Biochemist: The surface this binder covers lies mainly on two strands, one from each end of the target chain, a galectin from Callorhinchus milii.

The target sequence is: MVLFEVTGMKMQPGDTVRIRGRILEEVVRFTVNLGKDDRNIALHFDPRFNHLCDIKKIIMATRKDGTWGHEQKDDHFPFYWGKQVEIIIAFLGDTFEITLSTGHRIVLQNSLKMEILTYMSAFNMTVSDIKFY

The starting minibinder, of 68 residues, is: MEEILKSLNVKDEDLVFKDNVIYVKSSSKEFKVYQDDDIVYIDVGGMTIRLRKSDAVDFLKSLIEKLQ

Here is the predicted structure of the unmutated complex.
């Protein structure tokens, strides 16, 4: 369930967003998305508790014109049902850098080469705070 | 919308409630809050934020604290 959406955002290279919220109970996954709209996502951040044969893995991908791209996987999984979560995403231009509450960092390519991010969403997590800096 | 208004800690001079819409004006930013069914919308800084009514009060409190 999409619980949080932002449109009209103007996130440019050099900008960082910090997202704080709470993971829903007993969900198979939750997601955070940055892009232009729900069909065009430069960063799809998809931690999976148990979804499509992924167990406690972070799946990351892009979406272009409604079509999902290549998946990148990460085995670090500091997420728990019903717990608070903090995700920091730096838009560096050619790359994104995701920092988790444990200090774990993931680097992703901006493979769609978006120059401005106008859209954010969260699925199966609530959002209590966002900060741009 | 009245429930949301009562939950917010905003000075009366910085807030207008009219036609089921909350308008907040601070020294640094203006935003408005409106509702369609169970969904709350917040227009701030050229952005529109959309979330459930049940999640909106905590988000708005955090937003207001940053503007004050």
């Amino acid at each position: 369930m999409v619980l949080f959406e932002v449109t009209g955002m103007k996130m440019q290279p050099g900008d960082t967003v910090r997202i704080r919220g709470r993971i829903l109970e007993e969900v198979v996954r939750f997601t955070v998305n940055l892009g232009k709209d729900d069909r065009n996502i430069a960063l799809h951040f998809d931690p999976r508790f148990n979804h499509l044969c992924d167990i406690k893995k972070i799946i990351m991908a892009t979406r272009k014109d409604g079509t999902w791209g290549h998946e990148q996987k990460d085995d670090h999984f500091p997420f728990y049902w019903g717990k608070q979560v903090e995700i920091i995403i730096a838009f560096l231009g050619d790359t994104f850098e995701i920092t988790l509450s444990t200090g774990h960092r993931i680097v992703l390519q901006n493979s769609l080469k978006m120059e401005i991010l106008t859209y954010m969403s969260a699925f199966n997590m609530t959002v209590s705070d966002i900060k741009f800096y | 919308m009245e429930e949301i208004l009562k939950s917010l800690n905003v000075k009366d001079e910085d807030l207008v409630f009219k036609d089921n819409v909350i308008y907040v004006k601070s020294s640094s930013k203006e935003f408005k809050v409106y509702q369609d069914d169970d969904i709350v919308y917040i227009d701030v800084g050229g952005m529109t934020i959309r979330l459930r009514k049940s999640d909106a009060v905590d988000f708005l409190k955090s937003l207001i604290e940053k503007l004050q």

How do they meet?

Structural biologist: All the structures and binding outcomes here are computed, not measured. The binder's fifth strand pairs with the target backbone at Glu5 and Thr7, while its second helix lies across target Thr126 to Ile130. Each candidate carries binder substitutions and is compared with the parent sequence, the best design so far.

Biochemist: Take Met47Arg, Leu51Ile and Lys66Pro. On the strand, Met47 touches target Val6, Gly8, Met9 and Phe132, and Leu51 meets target Phe4. On the helix, Lys66 bonds to target Asp129 and the Ile130 backbone. Is this candidate worse at binding than the parent sequence?

Structural biologist: Yes, it is predicted to be worse. Ile51 keeps its contact, but Arg47 loses target Gly8 and Pro66 holds nothing steadily, though binder Ser62 gains a hydrogen bond. Charge on a greasy patch and proline in a helix are both plausible costs.

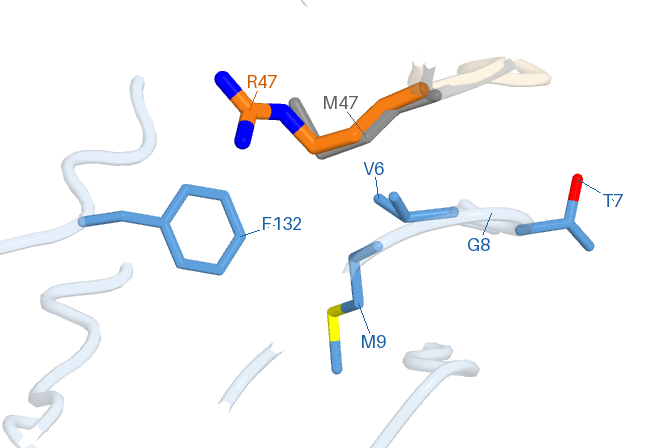
Met47Arg is shown with the old side chain gray, the new one orange, and target Val6, Thr7, Gly8, Met9 and Phe132 blue. Throughout, dashed lines are the polar contacts of just the one model drawn; a bond that most other predictions lack is treated as absent in the text.

Biochemist: Binder Leu5 has no steady target partner, Asp58 grazes target Ser128, and Ser62 hydrogen-bonds to target Asp129. Do Leu5Ile, Asp58Glu and Ser62Asn push affinity up or down?

Structural biologist: Neither direction, the predictions suggest. Along the helix, Glu58 rests against target Ser128, and Asn62 bonds to that residue's backbone while touching Asp129. Trading one hydrogen bond for another may balance out. The parent sequence stays.

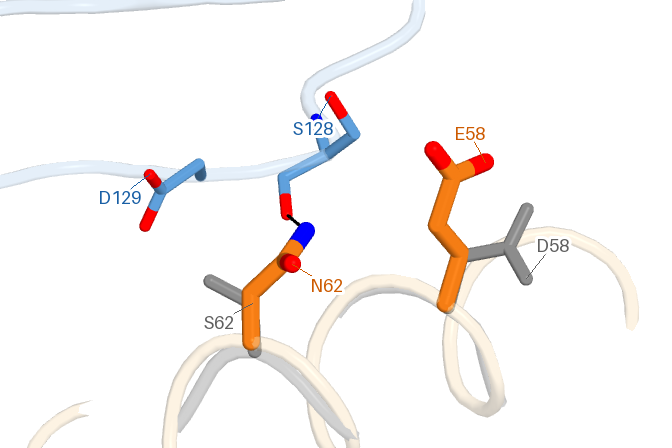
Ser62Asn and Asp58Glu appear beside target Ser128 and Asp129.

Biochemist: Binder Arg50 holds target Glu5 by both a backbone hydrogen bond and a salt bridge. Would Arg50Asn, with Ser62Gln opposite target Asp129, bind less well?

Structural biologist: Yes, far less well, as modelled. Asn50 keeps the backbone pairing but has no charge for the salt bridge, and Gln62 only skims target Ser128 and Asp129. Both losses probably contribute.

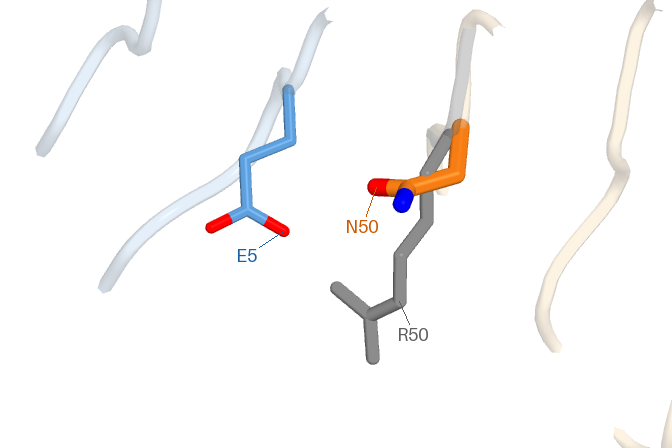
Arg50Asn is drawn with target Glu5.

Biochemist: Is complex formation favoured or disfavoured by Met47Glu, at the patch around target Val6, together with Asp55Tyr, where the helix touches target Thr126?

Structural biologist: Strongly disfavoured in the prediction. No reliable bound arrangement emerges, so there are no contacts to interpret. Burying a carboxylate among nonpolar side chains is probably costly, though the bulky tyrosine could also interfere.

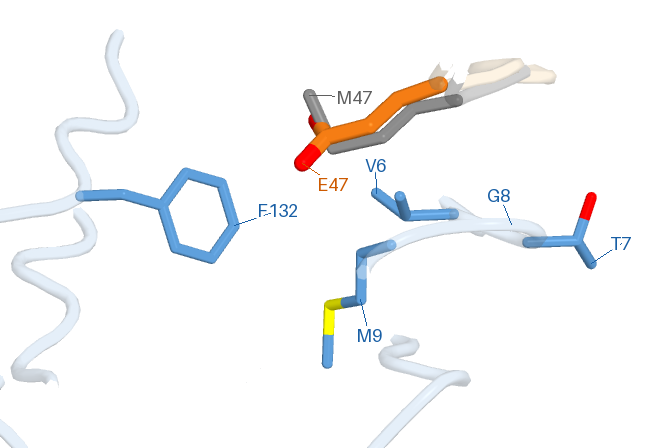
Met47Glu is shown with target Val6, Gly8, Met9 and Phe132.

Biochemist: Arg50Leu, Leu51Trp and Asp58Glu change the residues facing target Glu5, Phe4 and Ser128. Is that candidate worse at binding?

Structural biologist: Yes, it is predicted to be much worse, and its placement on the target is uncertain. Leucine cannot form a salt bridge, and tryptophan may be too large beside target Phe4.

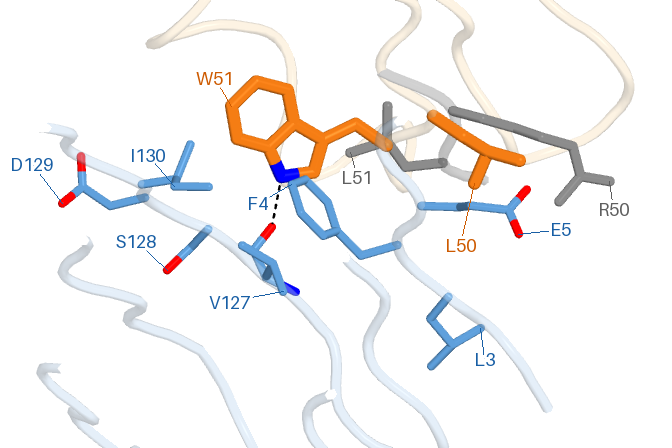
Leu51Trp and Arg50Leu appear with target Leu3 to Glu5 and Val127 to Ile130.

Biochemist: I'd welcome your opinion on whether Arg50Ala and Asp58Ser, again opposite target Glu5 and Ser128, push affinity up or down.

Structural biologist: Down, by a large computed margin. Ala50 retains only the backbone bond, and Ser58 makes no lasting contact. Since Asp58 hardly touches the target anyway, the missing salt bridge is the likelier cause.

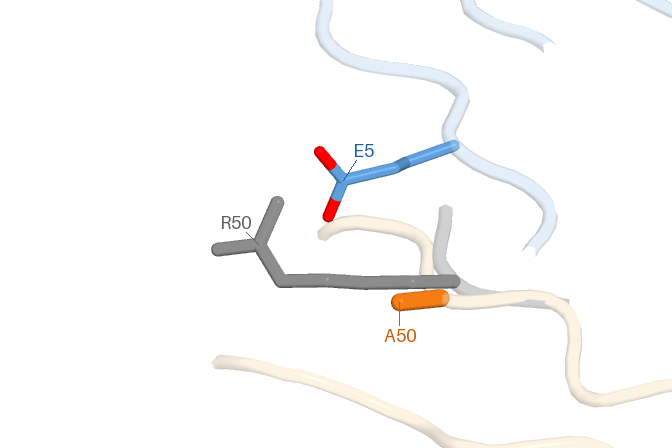
Arg50Ala is shown opposite target Glu5.

Biochemist: Would Asp58Thr and Ser62Val, at the light contact with target Ser128 and the hydrogen bond to target Asp129, bind less well?

Structural biologist: Yes, weaker binding is expected. Thr58 remains marginal, while Val62 leans on target Asp129 without bonding to it. That carboxylate probably prefers a hydrogen-bond donor to a nonpolar neighbour.

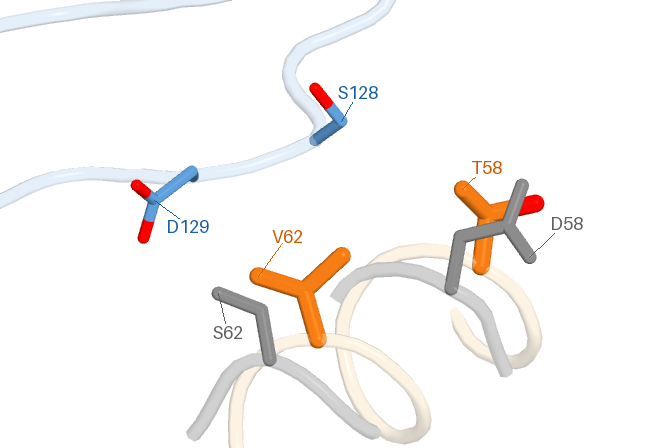
Ser62Val and Asp58Thr are drawn with target Ser128 and Asp129.

Biochemist: Met47Trp, Leu51Ile and Ser62Asp alter the contacts with the target's Val6 patch, Phe4 and Asp129. Is complex formation favoured or disfavoured?

Structural biologist: Heavily disfavoured, by prediction. Ile51 still meets target Phe4, but Trp47 reaches only target Met9 and Phe132, and Asp62 puts negative charge beside target Asp129. Poorer fit and repulsion may add up.

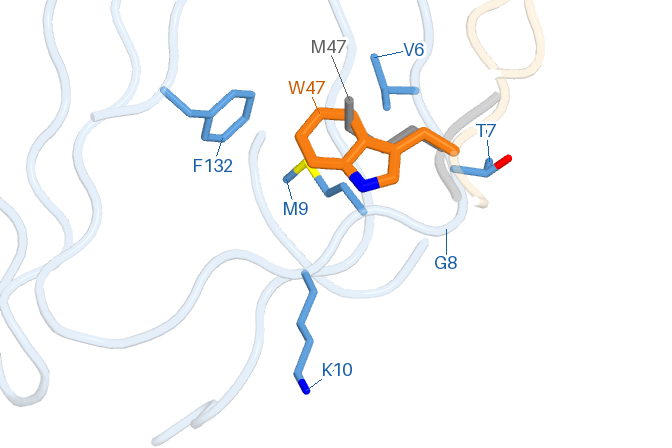
Met47Trp appears with target Val6 to Lys10 and Phe132.

Biochemist: Binder Ser7, in the first helix, and Ser27, in a loop, lack steady target contacts, while Asp58 brushes target Ser128. Is a candidate with Ser7Ala, Ser27Gly and Asp58Glu worse at binding?

Structural biologist: No, it is predicted to be better, and all three enter the parent sequence. The longer Glu58 settles against target Ser128, but it also does so in the Leu5Ile candidate without a gain. Alanine may steady the helix and glycine may ease the loop, so no single substitution earns the credit.

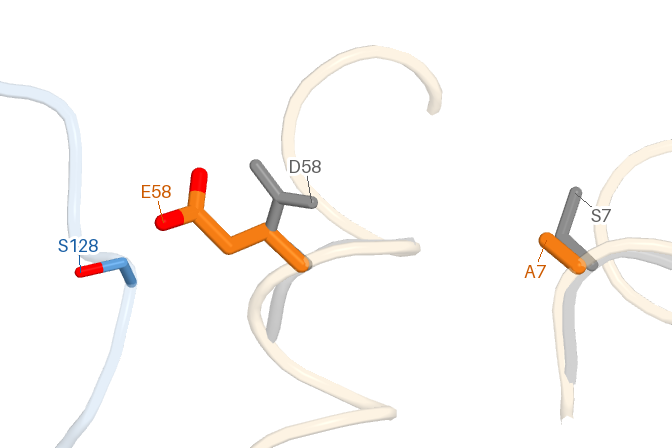
Asp58Glu and Ser7Ala are shown with target Ser128.

Biochemist: Binder Thr48 pairs with the backbone of target Thr7, and Arg50 bridges to target Glu5. Do Thr48Tyr and Arg50Asn push affinity up or down?

Structural biologist: Sharply down, as computed. Both backbone bonds survive, and binder Lys66 adds a contact with target Lys131, but the Glu5 salt bridge is gone. Strand pairing alone seems insufficient.

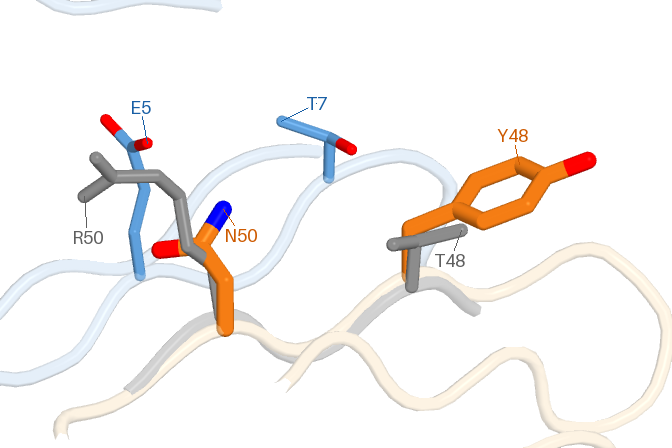
Arg50Asn and Thr48Tyr are drawn opposite target Glu5 and Thr7.

Biochemist: Binder Arg52 lies against target Leu3, while Val24 and Lys32, on other strands, have no regular target contact. Would Val24Ser, Lys32Ile and Arg52Asp bind less well?

Structural biologist: Yes, less well in the prediction. Asp52 scarcely reaches target Leu3, and the unchanged Arg50 loses its salt bridge. The new carboxylate might distract that arginine, or the other substitutions might disturb the fold.

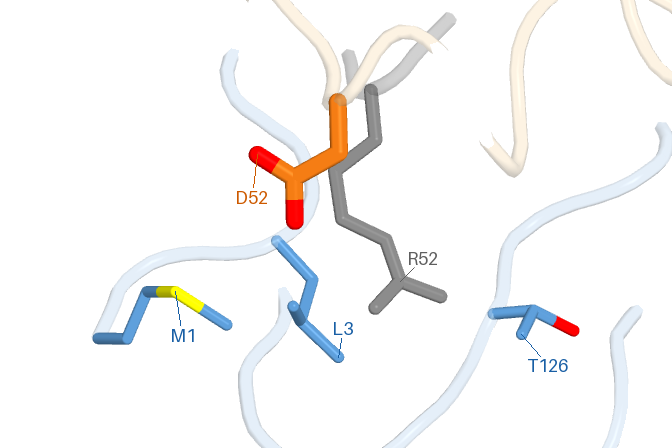
Arg52Asp appears with target Met1, Leu3 and Thr126.

Biochemist: Binder Ile49 touches target Phe4 and Val6, and Phe59, from the helix, spans target Phe4 and Val127 to Ile130. Is complex formation favoured or disfavoured by Ile49Met and Phe59Tyr?

Structural biologist: Disfavoured, as modelled. Met49 exchanges target Val6 for Ile130, and Tyr59 loses target Phe4. This nonpolar centre appears sensitive to shape, even with conservative substitutions.

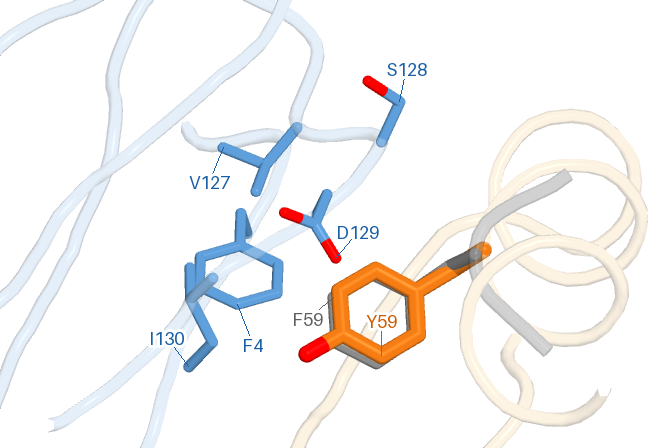
Phe59Tyr is shown with target Phe4 and Val127 to Ile130.

Biochemist: Phe59Met changes that same central residue, and Lys66Arg the partner of target Asp129 and Ile130. Is this candidate worse at binding?

Structural biologist: Yes, its computed binding is worse. Both keep their partners, but Arg66 also touches target Lys131 and approaches the positive target Arg18, while binder Arg50 loses its salt bridge. Repulsion, that lost bridge or the missing aromatic ring could each matter.

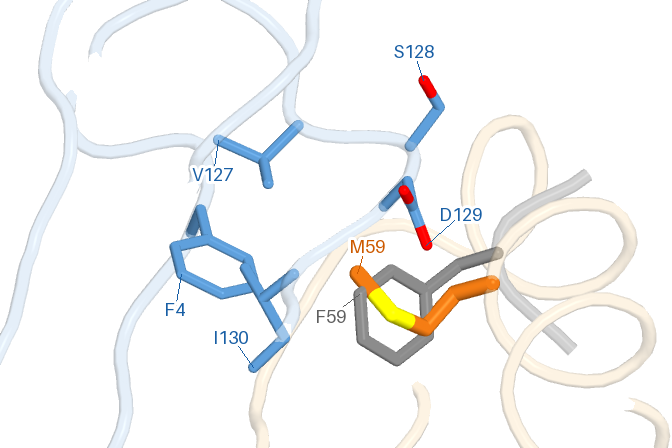
Phe59Met is drawn with target Phe4 and Val127 to Ile130.

Biochemist: What about Arg50Lys, at the bridge to target Glu5, with Asp55Pro, at the contact with target Thr126? Does affinity go up or down?

Structural biologist: Down, in the prediction. Lys50 keeps both the backbone bond and the salt bridge, and Pro55 still meets target Thr126, so the contacts don't explain it. Lysine's shorter reach or proline's rigid backbone might be responsible.

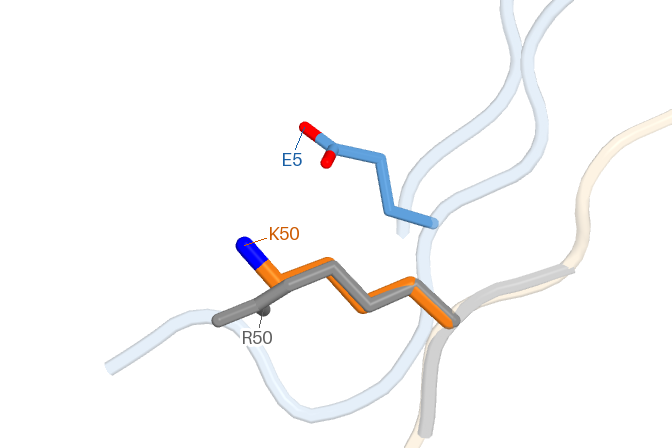
Arg50Lys appears beside target Glu5.

Biochemist: Binder Glu13 sits in a loop without a stable target contact, and Ser62 touches and hydrogen-bonds to target Asp129. Would Glu13Val and Ser62Asn bind less well than the parent sequence?

Structural biologist: No, better binding is predicted, and both are carried forward. Asn62 stays against target Asp129 while its amide bonds to the target's Ser128 backbone. That may anchor the helix, but the same contacts bring no gain in the Leu5Ile candidate, so Val13 or the surrounding sequence may matter too.

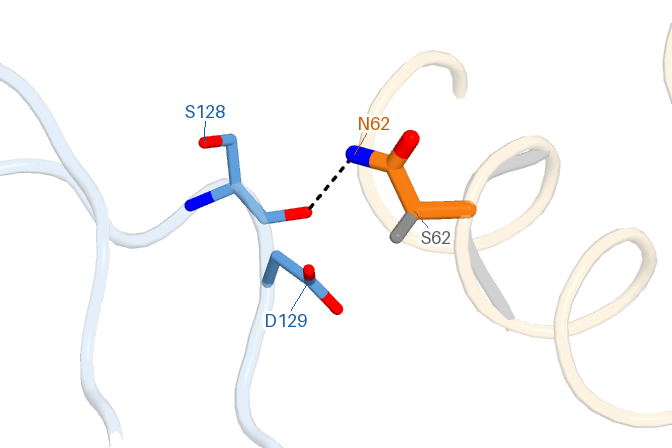
Ser62Asn is shown with target Ser128 and Asp129.

Biochemist: Binder Asp55 and Glu58 now touch target Thr126 and Ser128, and Lys66 has just its salt bridge to target Asp129. Is complex formation favoured or disfavoured by Asp55Glu, Glu58Tyr and Lys66Phe?

Structural biologist: Greatly disfavoured, as computed. Glu55 and Tyr58 keep those neighbours, but Phe66 finds no steady partner, and binder Arg52 leaves target Leu3. Losing the polar link to target Asp129 is probably part of the cost.

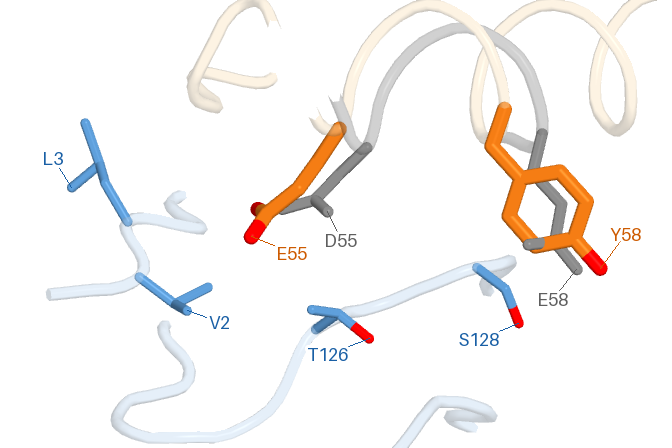
Asp55Glu and Glu58Tyr are drawn with target Val2, Leu3, Thr126 and Ser128.

Biochemist: Gly45Asp changes a loop residue with no lasting target contact, and Lys66Asn the residue bridging to target Asp129. Is this candidate worse at binding?

Structural biologist: No, it is predicted to be about equivalent, and the parent sequence stays. Asn66 hydrogen-bonds to target Asp129 and the Ile130 backbone, which may make up for the salt bridge.

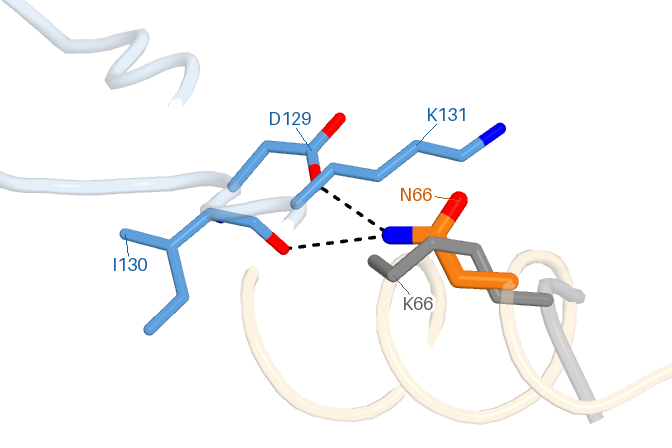
Lys66Asn appears with target Asp129, Ile130 and Lys131.

Biochemist: Arg52Gln, Glu58Gln and Phe59Gln replace the residues on target Leu3, Ser128 and the centre around Phe4. Do they push affinity up or down?

Structural biologist: Far down, as modelled. Gln52 holds its contact, but Gln58 disengages and Gln59 only brushes the target. Binder Asn62 also stops resting on target Asp129, although Lys66 regains its bond to the target backbone. I suspect chiefly the polar amide replacing the central ring, though it isn't isolated.

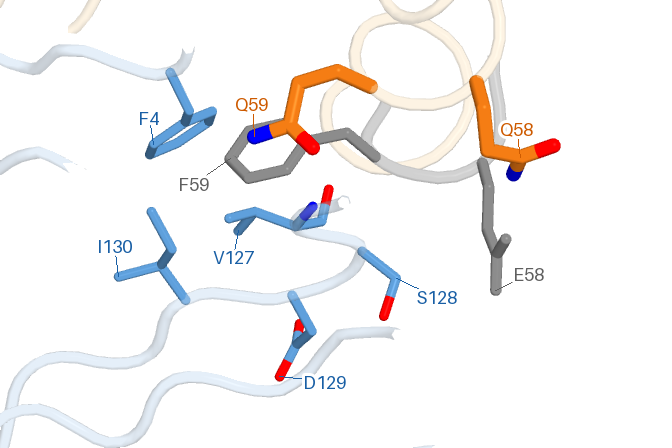
Phe59Gln and Glu58Gln are shown with target Phe4 and Val127 to Ile130.

Biochemist: Binder Leu63, in the second helix, has no steady target contact, while Lys66 pairs with target Asp129. Would Leu63Phe with Lys66Asn bind less well?

Structural biologist: No, about as well by prediction, so neither is adopted. Phe63 gains no firm contact, and Asn66 again bonds to target Asp129 and the Ile130 backbone, suggesting that a neutral donor can serve here.

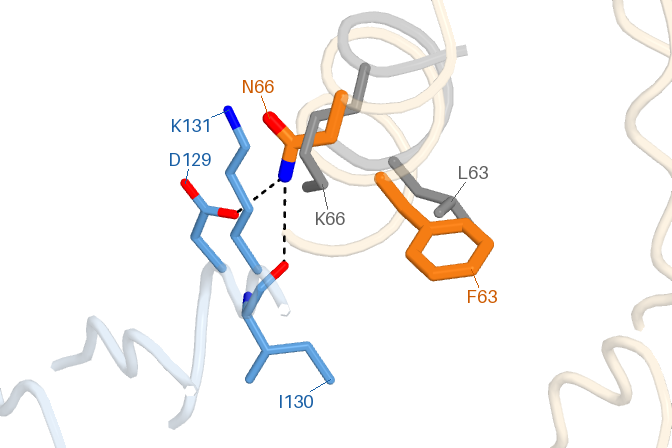
Lys66Asn and Leu63Phe are drawn with target Asp129, Ile130 and Lys131.

Biochemist: Which design comes out best overall?

Structural biologist: The one carrying Ser7Ala, Glu13Val, Ser27Gly, Asp58Glu and Ser62Asn. It is predicted to bind better than the start, with a confidently modelled interface.

Its sequence is: MEEILKALNVKDVDLVFKDNVIYVKSGSKEFKVYQDDDIVYIDVGGMTIRLRKSDAVEFLKNLIEKLQ

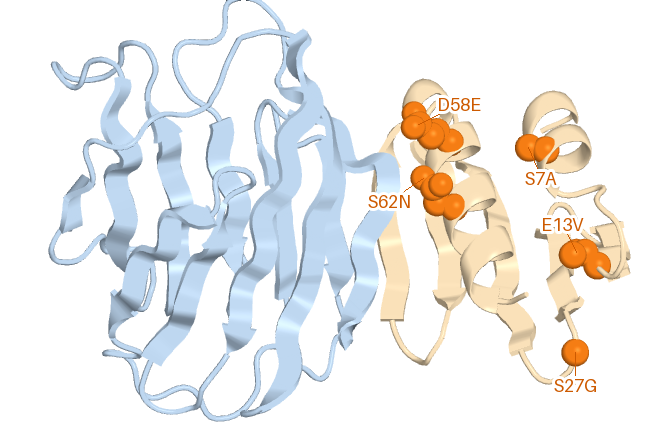
The whole complex shows the target pale blue, the binder pale orange, and side chains that differ from the start as orange spheres.

Biochemist: So what does this target want from a binder?

Structural biologist: The substitutions come in groups, so each preference is an inference. On the binder strand, the predictions favour backbone pairing through positions 48 and 50, with Arg50 bridging to target Glu5; every candidate with an uncharged residue at 50 fares far worse. They favour nonpolar Met47, Ile49 and Leu51 over target Phe4, Val6, Met9 and Phe132, and a long side chain such as Arg52 against target Leu3.

On the helix, they favour Phe59 at the centre, with polar residues around it: Asp55 at target Thr126, Glu58 at target Ser128, a compact donor such as asparagine or serine at 62, and lysine or asparagine at 66 for target Asp129. They weigh against charge or extra bulk at 47, replacing the phenylalanine at 59, aspartate at 52 or 62, and a side chain at 66 that cannot hydrogen-bond.